# Shaping an antibody against an HPt domain-containing protein

The surface covered by this antibody Fv spanned several helices of an HPt domain-containing protein, a neighbouring loop and the C-terminal tail. It mixed charged side chains with small hydrophobic patches and exposed backbone.

Target sequence: MSDEFLKVATQEINDELSSITKILDSCKNDIDVSKNSDKIEQHMHKIKGLAPMMGKENVGNLAKTLDSVLKKIVSGYRVDGFYEPLSISIKQMTIAMEKTHDLGEVQVQISDIASKITD

Starting antibody: VH: QVQLVQSGAEVKKPGSSVKVSCKASGGSLSDLRVSWVRQAPGQGLEYLGWIALFNDKEKYNEKFKGRVTITADKSTSTAYMELSSLRSEDTAVYYCARGRRGEGIWSPLLHYWGQGTMVTVSS VL: DVVMTQSPLSLPVTLGQPASISCRSSQSLVDDLGYTLLYWFQQRPGQSPRRLIYKASNRASGVPDRFSGSGSGTDFTLKISRVEAEDVGVYYCMQSLDDPRTFGQGTKLEIK

The predicted pose of the binder on its target:
Amino acid sequence: MSDEFLKVATQEINDELSSITKILDSCKNDIDVSKNSDKIEQHMHKIKGLAPMMGKENVGNLAKTLDSVLKKIVSGYRVDGFYEPLSISIKQMTIAMEKTHDLGEVQVQISDIASKITD
Amino acid sequence: QVQLVQSGAEVKKPGSSVKVSCKASGGSLSDLRVSWVRQAPGQGLEYLGWIALFNDKEKYNEKFKGRVTITADKSTSTAYMELSSLRSEDTAVYYCARGRRGEGIWSPLLHYWGQGTMVTVSS
Amino acid sequence: DVVMTQSPLSLPVTLGQPASISCRSSQSLVDDLGYTLLYWFQQRPGQSPRRLIYKASNRASGVPDRFSGSGSGTDFTLKISRVEAEDVGVYYCMQSLDDPRTFGQGTKLEIK
Repeated sequence: MSDEFLKVATQEINDELSSITKILDSCKNDIDVSKNSDKIEQHMHKIKGLAPMMGKENVGNLAKTLDSVLKKIVSGYRVDGFYEPLSISIKQMTIAMEKTHDLGEVQVQISDIASKITD
Repeated sequence: QVQLVQSGAEVKKPGSSVKVSCKASGGSLSDLRVSWVRQAPGQGLEYLGWIALFNDKEKYNEKFKGRVTITADKSTSTAYMELSSLRSEDTAVYYCARGRRGEGIWSPLLHYWGQGTMVTVSS
Repeated sequence: DVVMTQSPLSLPVTLGQPASISCRSSQSLVDDLGYTLLYWFQQRPGQSPRRLIYKASNRASGVPDRFSGSGSGTDFTLKISRVEAEDVGVYYCMQSLDDPRTFGQGTKLEIK
């Protein structure tokens, strides 16, 4: 895999994370997240696709779970308690793009939220 | 138990509009999602769209693009569906349905249904 | 839109005998978390629909255990182990993976 591809893909992922951060800076709660969920999901979907291609499997797995929750919110589910774990996840993924960083704790937290989104 | 009570039957001319109401009793719609489904006589079920009162989001079946409007009044716990430019093929029973409240999760699925409102479009 | 196809459309059944209704989707109904977003509704004559089965195989509250759902991916079955008189009505499958939510054509169950 070429160094140029890795550099461009890394910048793309970081741009998507920055875009989500800007949206979350304007949010105060889960309702605000739900109002912006279309935009947040679009950015997360791109991270989900790109991260595994770069060997960033932990970032990709967390993005997949987050995207699954975001898709439910876009479809009309109300999910309380998502704003803070989402915010933490974005910060942790940003660190994991720069160096080896364990996402296990936040992955478990987001997976737990996702498991509760059933009928 | 929260029940959904819909407005009464309507007879309409082609080209006019109809607005059907769906009122929650024994609870509030403000933290829920309300869906609308119709059923032509002798036919199956057809999804029209939904509104989520908690975040003011709404989605419509593209088949009805521009003709269906779903709204709600949180103060009266009432949802509304308005269908414009009525045609004879819009003759149907119109149902509202809502999701279920859970622990921090509210499902938008069709857990509870109103009694239905017959709308007849004829000249 | 996801197309839902039911068979048969008319199902006459002898009282006390089993019934089986098939539903097929135009695409997989499995979401990213591995859940199958397929639902069954019952509409008795003159009544509103009611939920029978959610996520392919889970009975909704108050639904008798003679009703069961199975299937994954694109092919689904609703079974009634012993048909009772109150089971007369129309049965609909619905997918909730993608908007708009779509229903099958319905299967009319009758006692012959």

All structures and outcomes here were predicted by modelling, and none was tested by experiment. Residues are numbered sequentially along each chain, without an antibody numbering scheme. Each mutant was built on the current lead, initially the starting antibody, and compared with it.

## CDR-H2 and CDR-L1 along the helices and tail

The first mutant was heavy-chain N55S/K57P. Asn55 had hydrogen-bonded to target Ser34, while Lys57 lay against target Lys35, bonded to its backbone and formed a salt bridge with Asp38. Carrying these changes, the antibody was predicted to attach far less firmly. It could not be placed reliably on the target, but shorter side chains and a rigid proline may have spoiled the fit of CDR-H2.

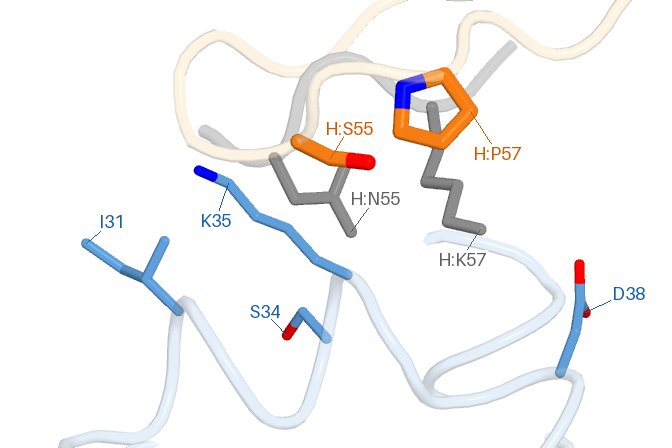
Heavy-chain N55S/K57P is shown near target Ser34, Lys35 and Asp38, with old side chains gray, new ones orange and target residues blue. Only one of the repeated predictions is pictured each time, with dashes for its possible hydrogen bonds; the text goes by what most predictions agree on, which may be fewer bonds.

Heavy-chain K59I came with light-chain Y39L. Lys59 had only grazed target Val74, whereas Tyr39 rested against target Asp119 and hydrogen-bonded to it. Should the pair be adopted, the model indicated, the target would be held more weakly. No dependable bound structure emerged, leaving the cause unresolved.

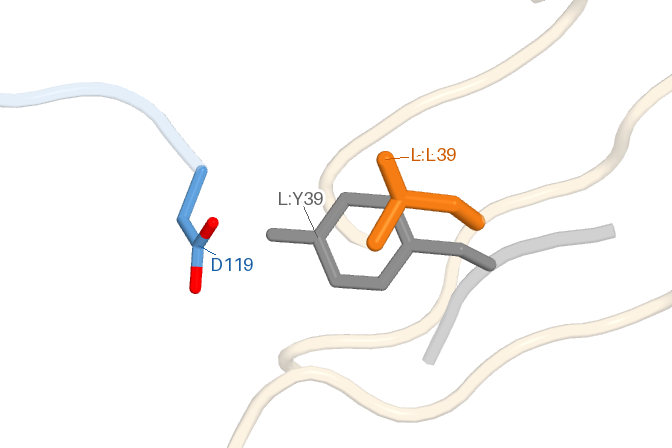
Light-chain Y39L is shown beside target Asp119.

Heavy-chain W50I/K57E replaced a tryptophan that brushed target Val74, Ser75 and Gly76, and reversed the charge facing target Asp38. The computed affinity trailed that of the current lead by a wide margin. The binding geometry was uncertain, though repulsion between glutamate and Asp38, loss of the broad aromatic ring, or both could have contributed.

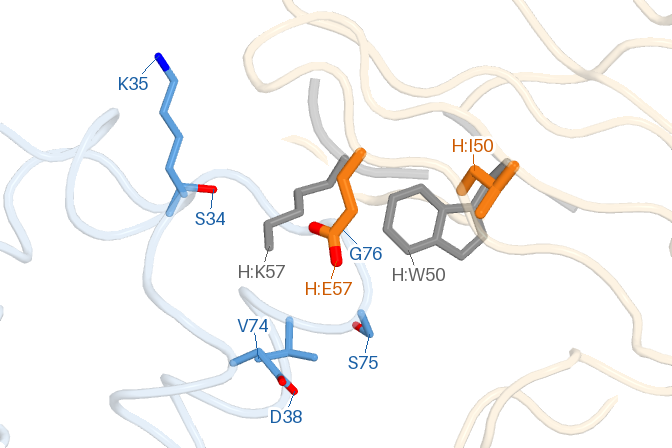
Heavy-chain W50I/K57E is shown with target Lys35, Asp38, Val74, Ser75 and Gly76.

Light-chain Y35N altered a CDR-L1 tyrosine that just reached target Ser115. When it was applied, contact with the target was expected to strengthen, and this mutant became the current lead. Asn35 made no lasting contact, so the gain had no direct explanation at the interface. A smaller residue may have let the loop settle more comfortably.

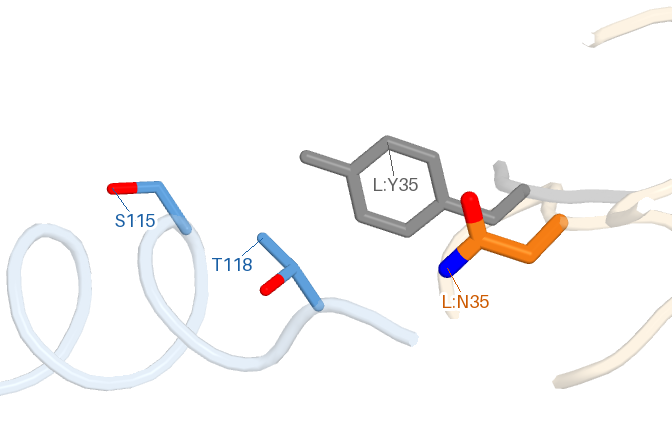
Light-chain Y35N is shown near target Ser115 and Thr118.

Heavy-chain N55W was paired with light-chain D32Q. Asn55 had hydrogen-bonded to target Ser34 and touched Lys35; Asp32 formed salt bridges with target Lys48 and Lys71, despite lying near the like-charged Asp67. With both changes, the antibody was predicted to attach much less firmly. No trustworthy arrangement was found. Tryptophan may have crowded the helix, and neutral glutamine could not supply salt bridges, but the effects were not separated.

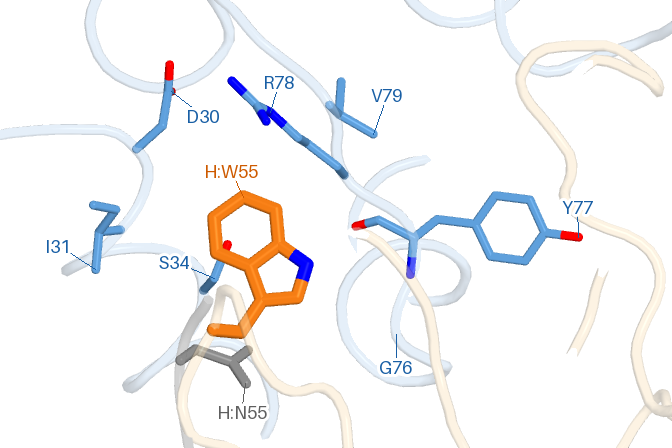
Heavy-chain N55W is shown with target Ile31, Ser34 and the loop from Gly76 to Val79.

## The heavy-chain loops around target Arg78

In heavy-chain R33A/I105N, the outgoing Arg33 had hydrogen-bonded to the backbone of target Ser75, and Ile105 had nestled against target Val79, Lys116 and Ile117. Were the pair adopted, the target was expected to be held far more tightly, and it became the current lead.

Ala33 merely brushed target Gly76, while Asn105 hydrogen-bonded to target Thr118 and to the backbones of Lys116 and Thr118. Light-chain Arg101 now bonded to the Ser75 backbone, suggesting that removing one arginine had made room for another. Heavy-chain Lys57 shifted its hydrogen bond to target Ser37, and heavy-chain Ser107 lost its bond to target Asp119. Neither change could be credited alone.

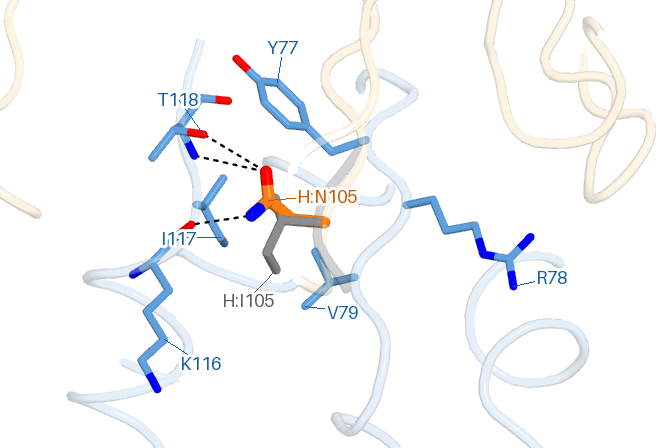
Heavy-chain I105N is shown among target Val79, Lys116, Ile117 and Thr118.

Heavy-chain N105I/W106Y exchanged the asparagine bonded to the target's tail for the original isoleucine. It also replaced Trp106, which lay across target Arg78 and Asp80 and paired with the Arg78 backbone. The modelled affinity exceeded that of the current lead, and both changes were kept.

Ile105 regained its earlier packing. Tyr106 retained the backbone bond and rested on Arg78, but no longer on Asp80. Asn105 was therefore not needed for a well-ranked design; renewed hydrophobic contact, a better-fitting ring, or both may have helped.

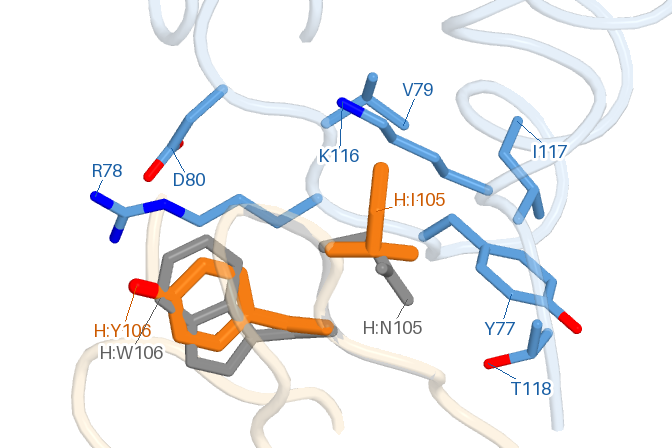
Heavy-chain N105I/W106Y is shown with target Arg78, Val79, Asp80, Lys116 and Ile117.

Heavy-chain F54V/Y106W changed the aromatic residues touching target Arg78, of which Phe54 also met target Ile31. When it was applied, binding was predicted to weaken greatly. Trp106 recovered its contact with target Asp80, but Val54 reached only Ile31. Uncovering Arg78 was a plausible cost, although the returning tryptophan could have contributed.

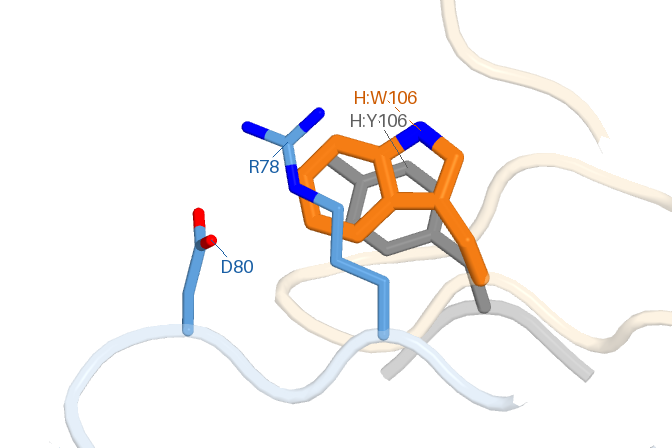
Heavy-chain Y106W is shown beside target Arg78 and Asp80.

Heavy-chain F54P altered only the ring spanning target Ile31 and Arg78. Carrying it, the antibody was expected to attach far less firmly. Proline, like valine, kept Ile31 and lost Arg78, and in both mutants heavy-chain Lys57 slipped off target Lys35. This suggested that position 54 needed a side chain broad enough to reach the arginine, though proline may also have distorted the loop.

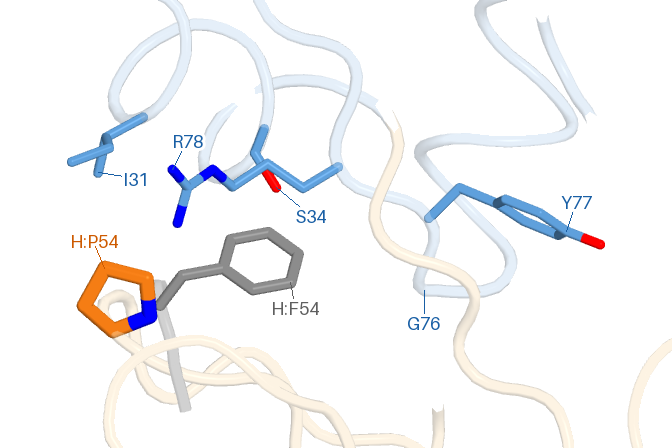
Heavy-chain F54P is shown near target Ile31, Ser34 and Arg78.

Heavy-chain D31Y/N55L replaced an aspartate that skimmed target Arg78 and the asparagine that bonded to target Ser34 and touched Lys35. Should these changes be adopted, the prediction ran, the target would be held much more weakly. Tyr31 settled against Arg78, and heavy-chain Asp56 gained a salt bridge with Lys35. However, Leu55 touched Ser34 without a hydrogen bond, and heavy-chain Phe54 lost target Ile31. The new contacts apparently could not offset a disturbed CDR-H2.

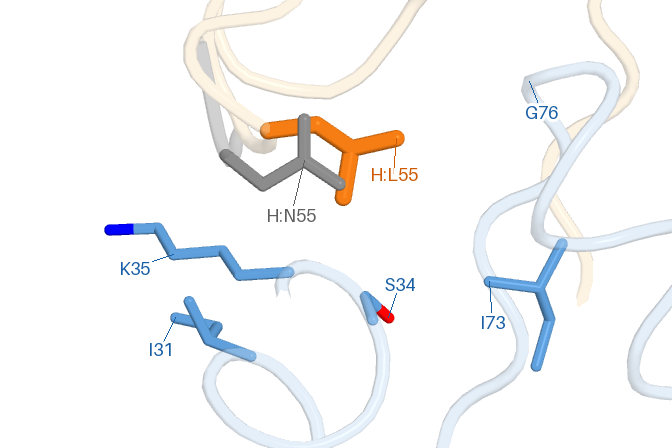
Heavy-chain N55L is shown with target Ile31, Ser34 and Lys35.

## Target Asp119 and the other charged sites

Heavy-chain R100N accompanied light-chain Y39R. Arg100 had made glancing contact with target Thr118 and Asp119, while Tyr39 hydrogen-bonded to Asp119. The predicted affinity roughly equalled that of the current lead, which was retained. Arg39 formed a salt bridge with Asp119, but Asn100 had no stable partner and heavy-chain Leu109 lost its contact with that aspartate. Gains and losses may have cancelled.

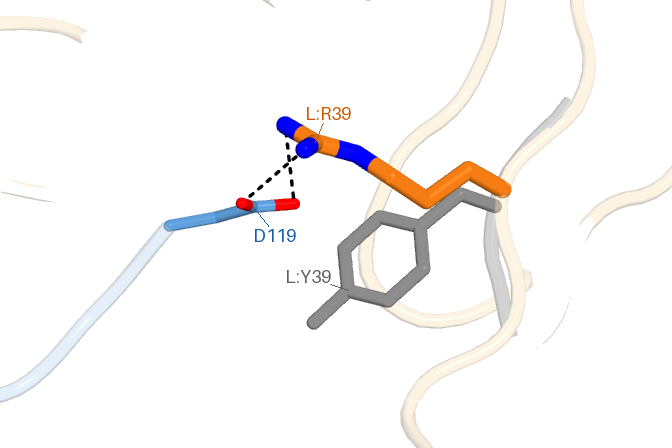
Light-chain Y39R is shown beside target Asp119.

Light-chain D31Y replaced the salt-bridge partner of target Lys72. When it was applied, the hold on the target was expected to weaken. Tyr31 lay against target Ser68, Lys71 and Lys72 and hydrogen-bonded to the Ser68 backbone. On this lysine-rich patch, a complementary charge seemed worth more than broader contact.

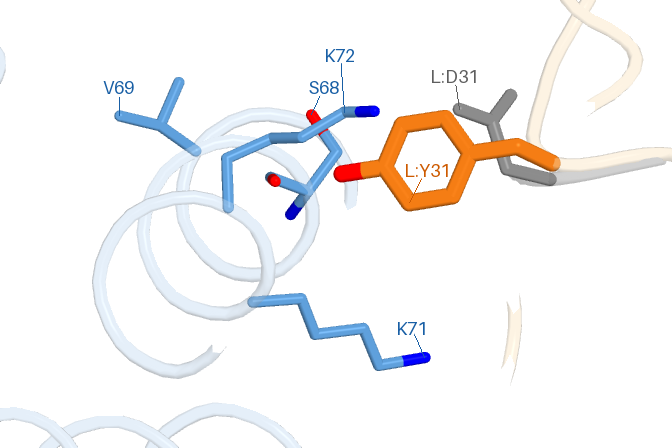
Light-chain D31Y is shown with target Ser68, Lys71 and Lys72.

Light-chain Y39F removed the hydroxyl from the tyrosine bonded to target Asp119. Carrying this change, the antibody was predicted to attach with about equal firmness, and the current lead stayed. Phe39 made no persistent target contact, implying that the hydrogen bond added little, perhaps because water could satisfy the aspartate equally well.

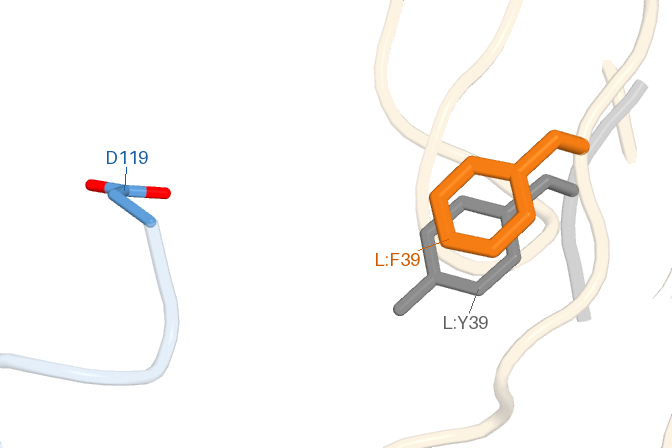
Light-chain Y39F is shown next to target Asp119.

Heavy-chain K57N/G104E altered the lysine engaging target Lys35 and Asp38, and a glycine paired through its backbone with target Asp80. Were it adopted, the target was expected to be held about as tightly, so it was not carried forward. Asn57 bonded to the backbone of target Ser34. Glu104 kept the backbone pairing and added a salt bridge with target Lys116, which may have offset those lost between heavy-chain Lys57 and Lys59 and target Asp38.

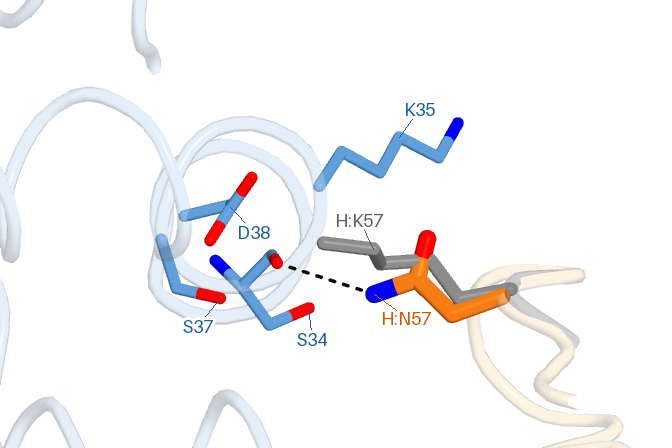
Heavy-chain K57N is shown near target Ser34, Lys35, Ser37 and Asp38.

Heavy-chain S30N/L109V changed a serine with no regular target partner and a leucine resting against target Asp119. The computed affinity exceeded that of the current lead, and this mutant took its place. Asn30 remained unengaged, and Val109 still met Asp119. Heavy-chain Ser107 and light-chain Arg51 gained contacts with that aspartate, while a few others were lost, including the one it made with heavy-chain His111. The smaller valine may have let the tail resettle, although its effect was not isolated.

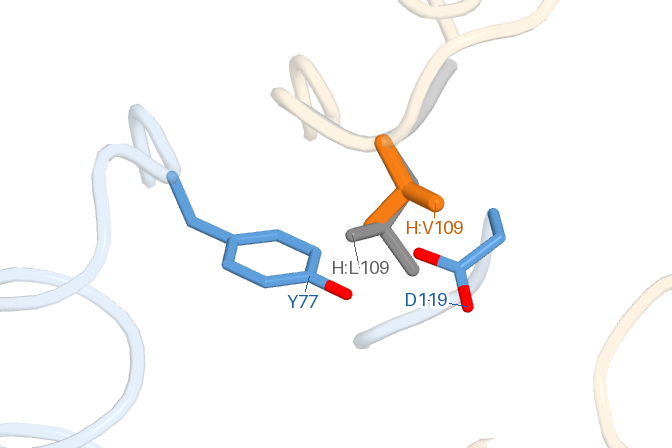
Heavy-chain L109V is shown with target Tyr77 and Asp119.

Heavy-chain Y106D was combined with light-chain Y39H, replacing the tyrosines against target Arg78 and Asp119, respectively. When both were applied, binding was predicted to weaken sharply. Asp106 kept the backbone bond but no longer covered Arg78, and His39 scarcely reached Asp119. Heavy-chain Asp31 gained a salt bridge with Arg78, evidently too little to compensate. Since Y39F had shed its Asp119 contact harmlessly, losing the ring at 106 was the likelier cause.

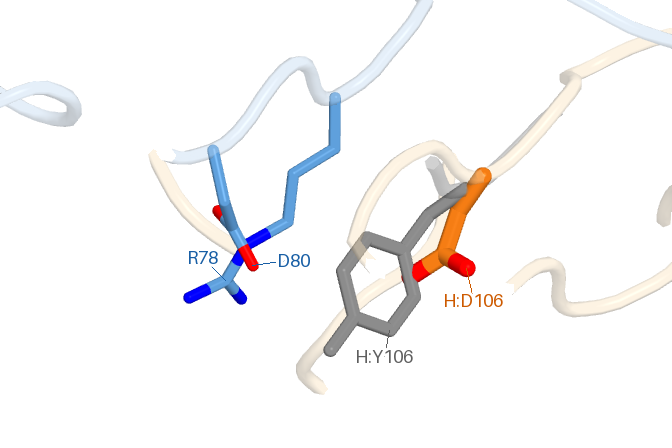
Heavy-chain Y106D is shown beside target Arg78 and Asp80.

## The interface as a whole

The best design carried heavy-chain S30N/R33A/W106Y/L109V and light-chain Y35N. Its interface was modelled with confidence, and its predicted binding far surpassed that of the starting antibody.

Final antibody: VH: QVQLVQSGAEVKKPGSSVKVSCKASGGSLNDLAVSWVRQAPGQGLEYLGWIALFNDKEKYNEKFKGRVTITADKSTSTAYMELSSLRSEDTAVYYCARGRRGEGIYSPVLHYWGQGTMVTVSS VL: DVVMTQSPLSLPVTLGQPASISCRSSQSLVDDLGNTLLYWFQQRPGQSPRRLIYKASNRASGVPDRFSGSGSGTDFTLKISRVEAEDVGVYYCMQSLDDPRTFGQGTKLEIK

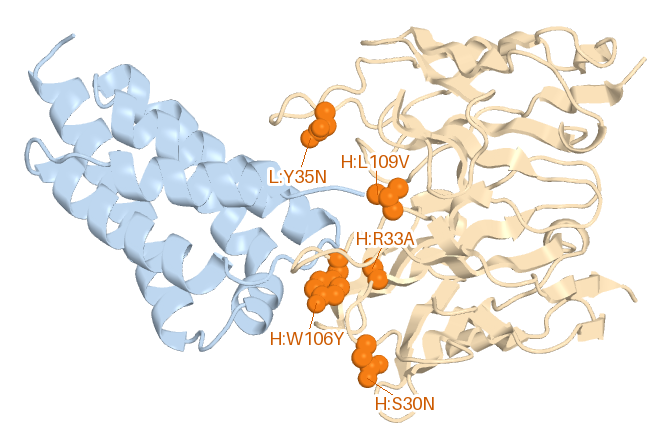
The final complex is shown with the target pale blue, the antibody pale orange and the side chains that differ from the start as orange spheres.

The predictions favored aromatic rings at heavy-chain 54 and 106 against target Arg78. Beside them, CDR-H3 paired its backbone with target Arg78 and Asp80 and placed hydrophobic Ile105 between the loop and tail. They also favored aspartate at light-chain 31 facing target Lys72. Less certainly, because the changes came in pairs, they favored acidic light-chain Asp32 by the target's lysines and small, polar heavy-chain Asn55 by target Ser34.

Smaller side chains were preferred at light-chain 35 and featured in improved pairs at heavy-chain 33 and 109. Light-chain 39 tolerated phenylalanine and, with a partner change, arginine; heavy-chain 57 likewise accepted asparagine in a pair. The predictions argued against proline in CDR-H2, hydrophobic replacements for heavy-chain Asn55, an acid facing target Asp38, and stripping away the rings around target Arg78.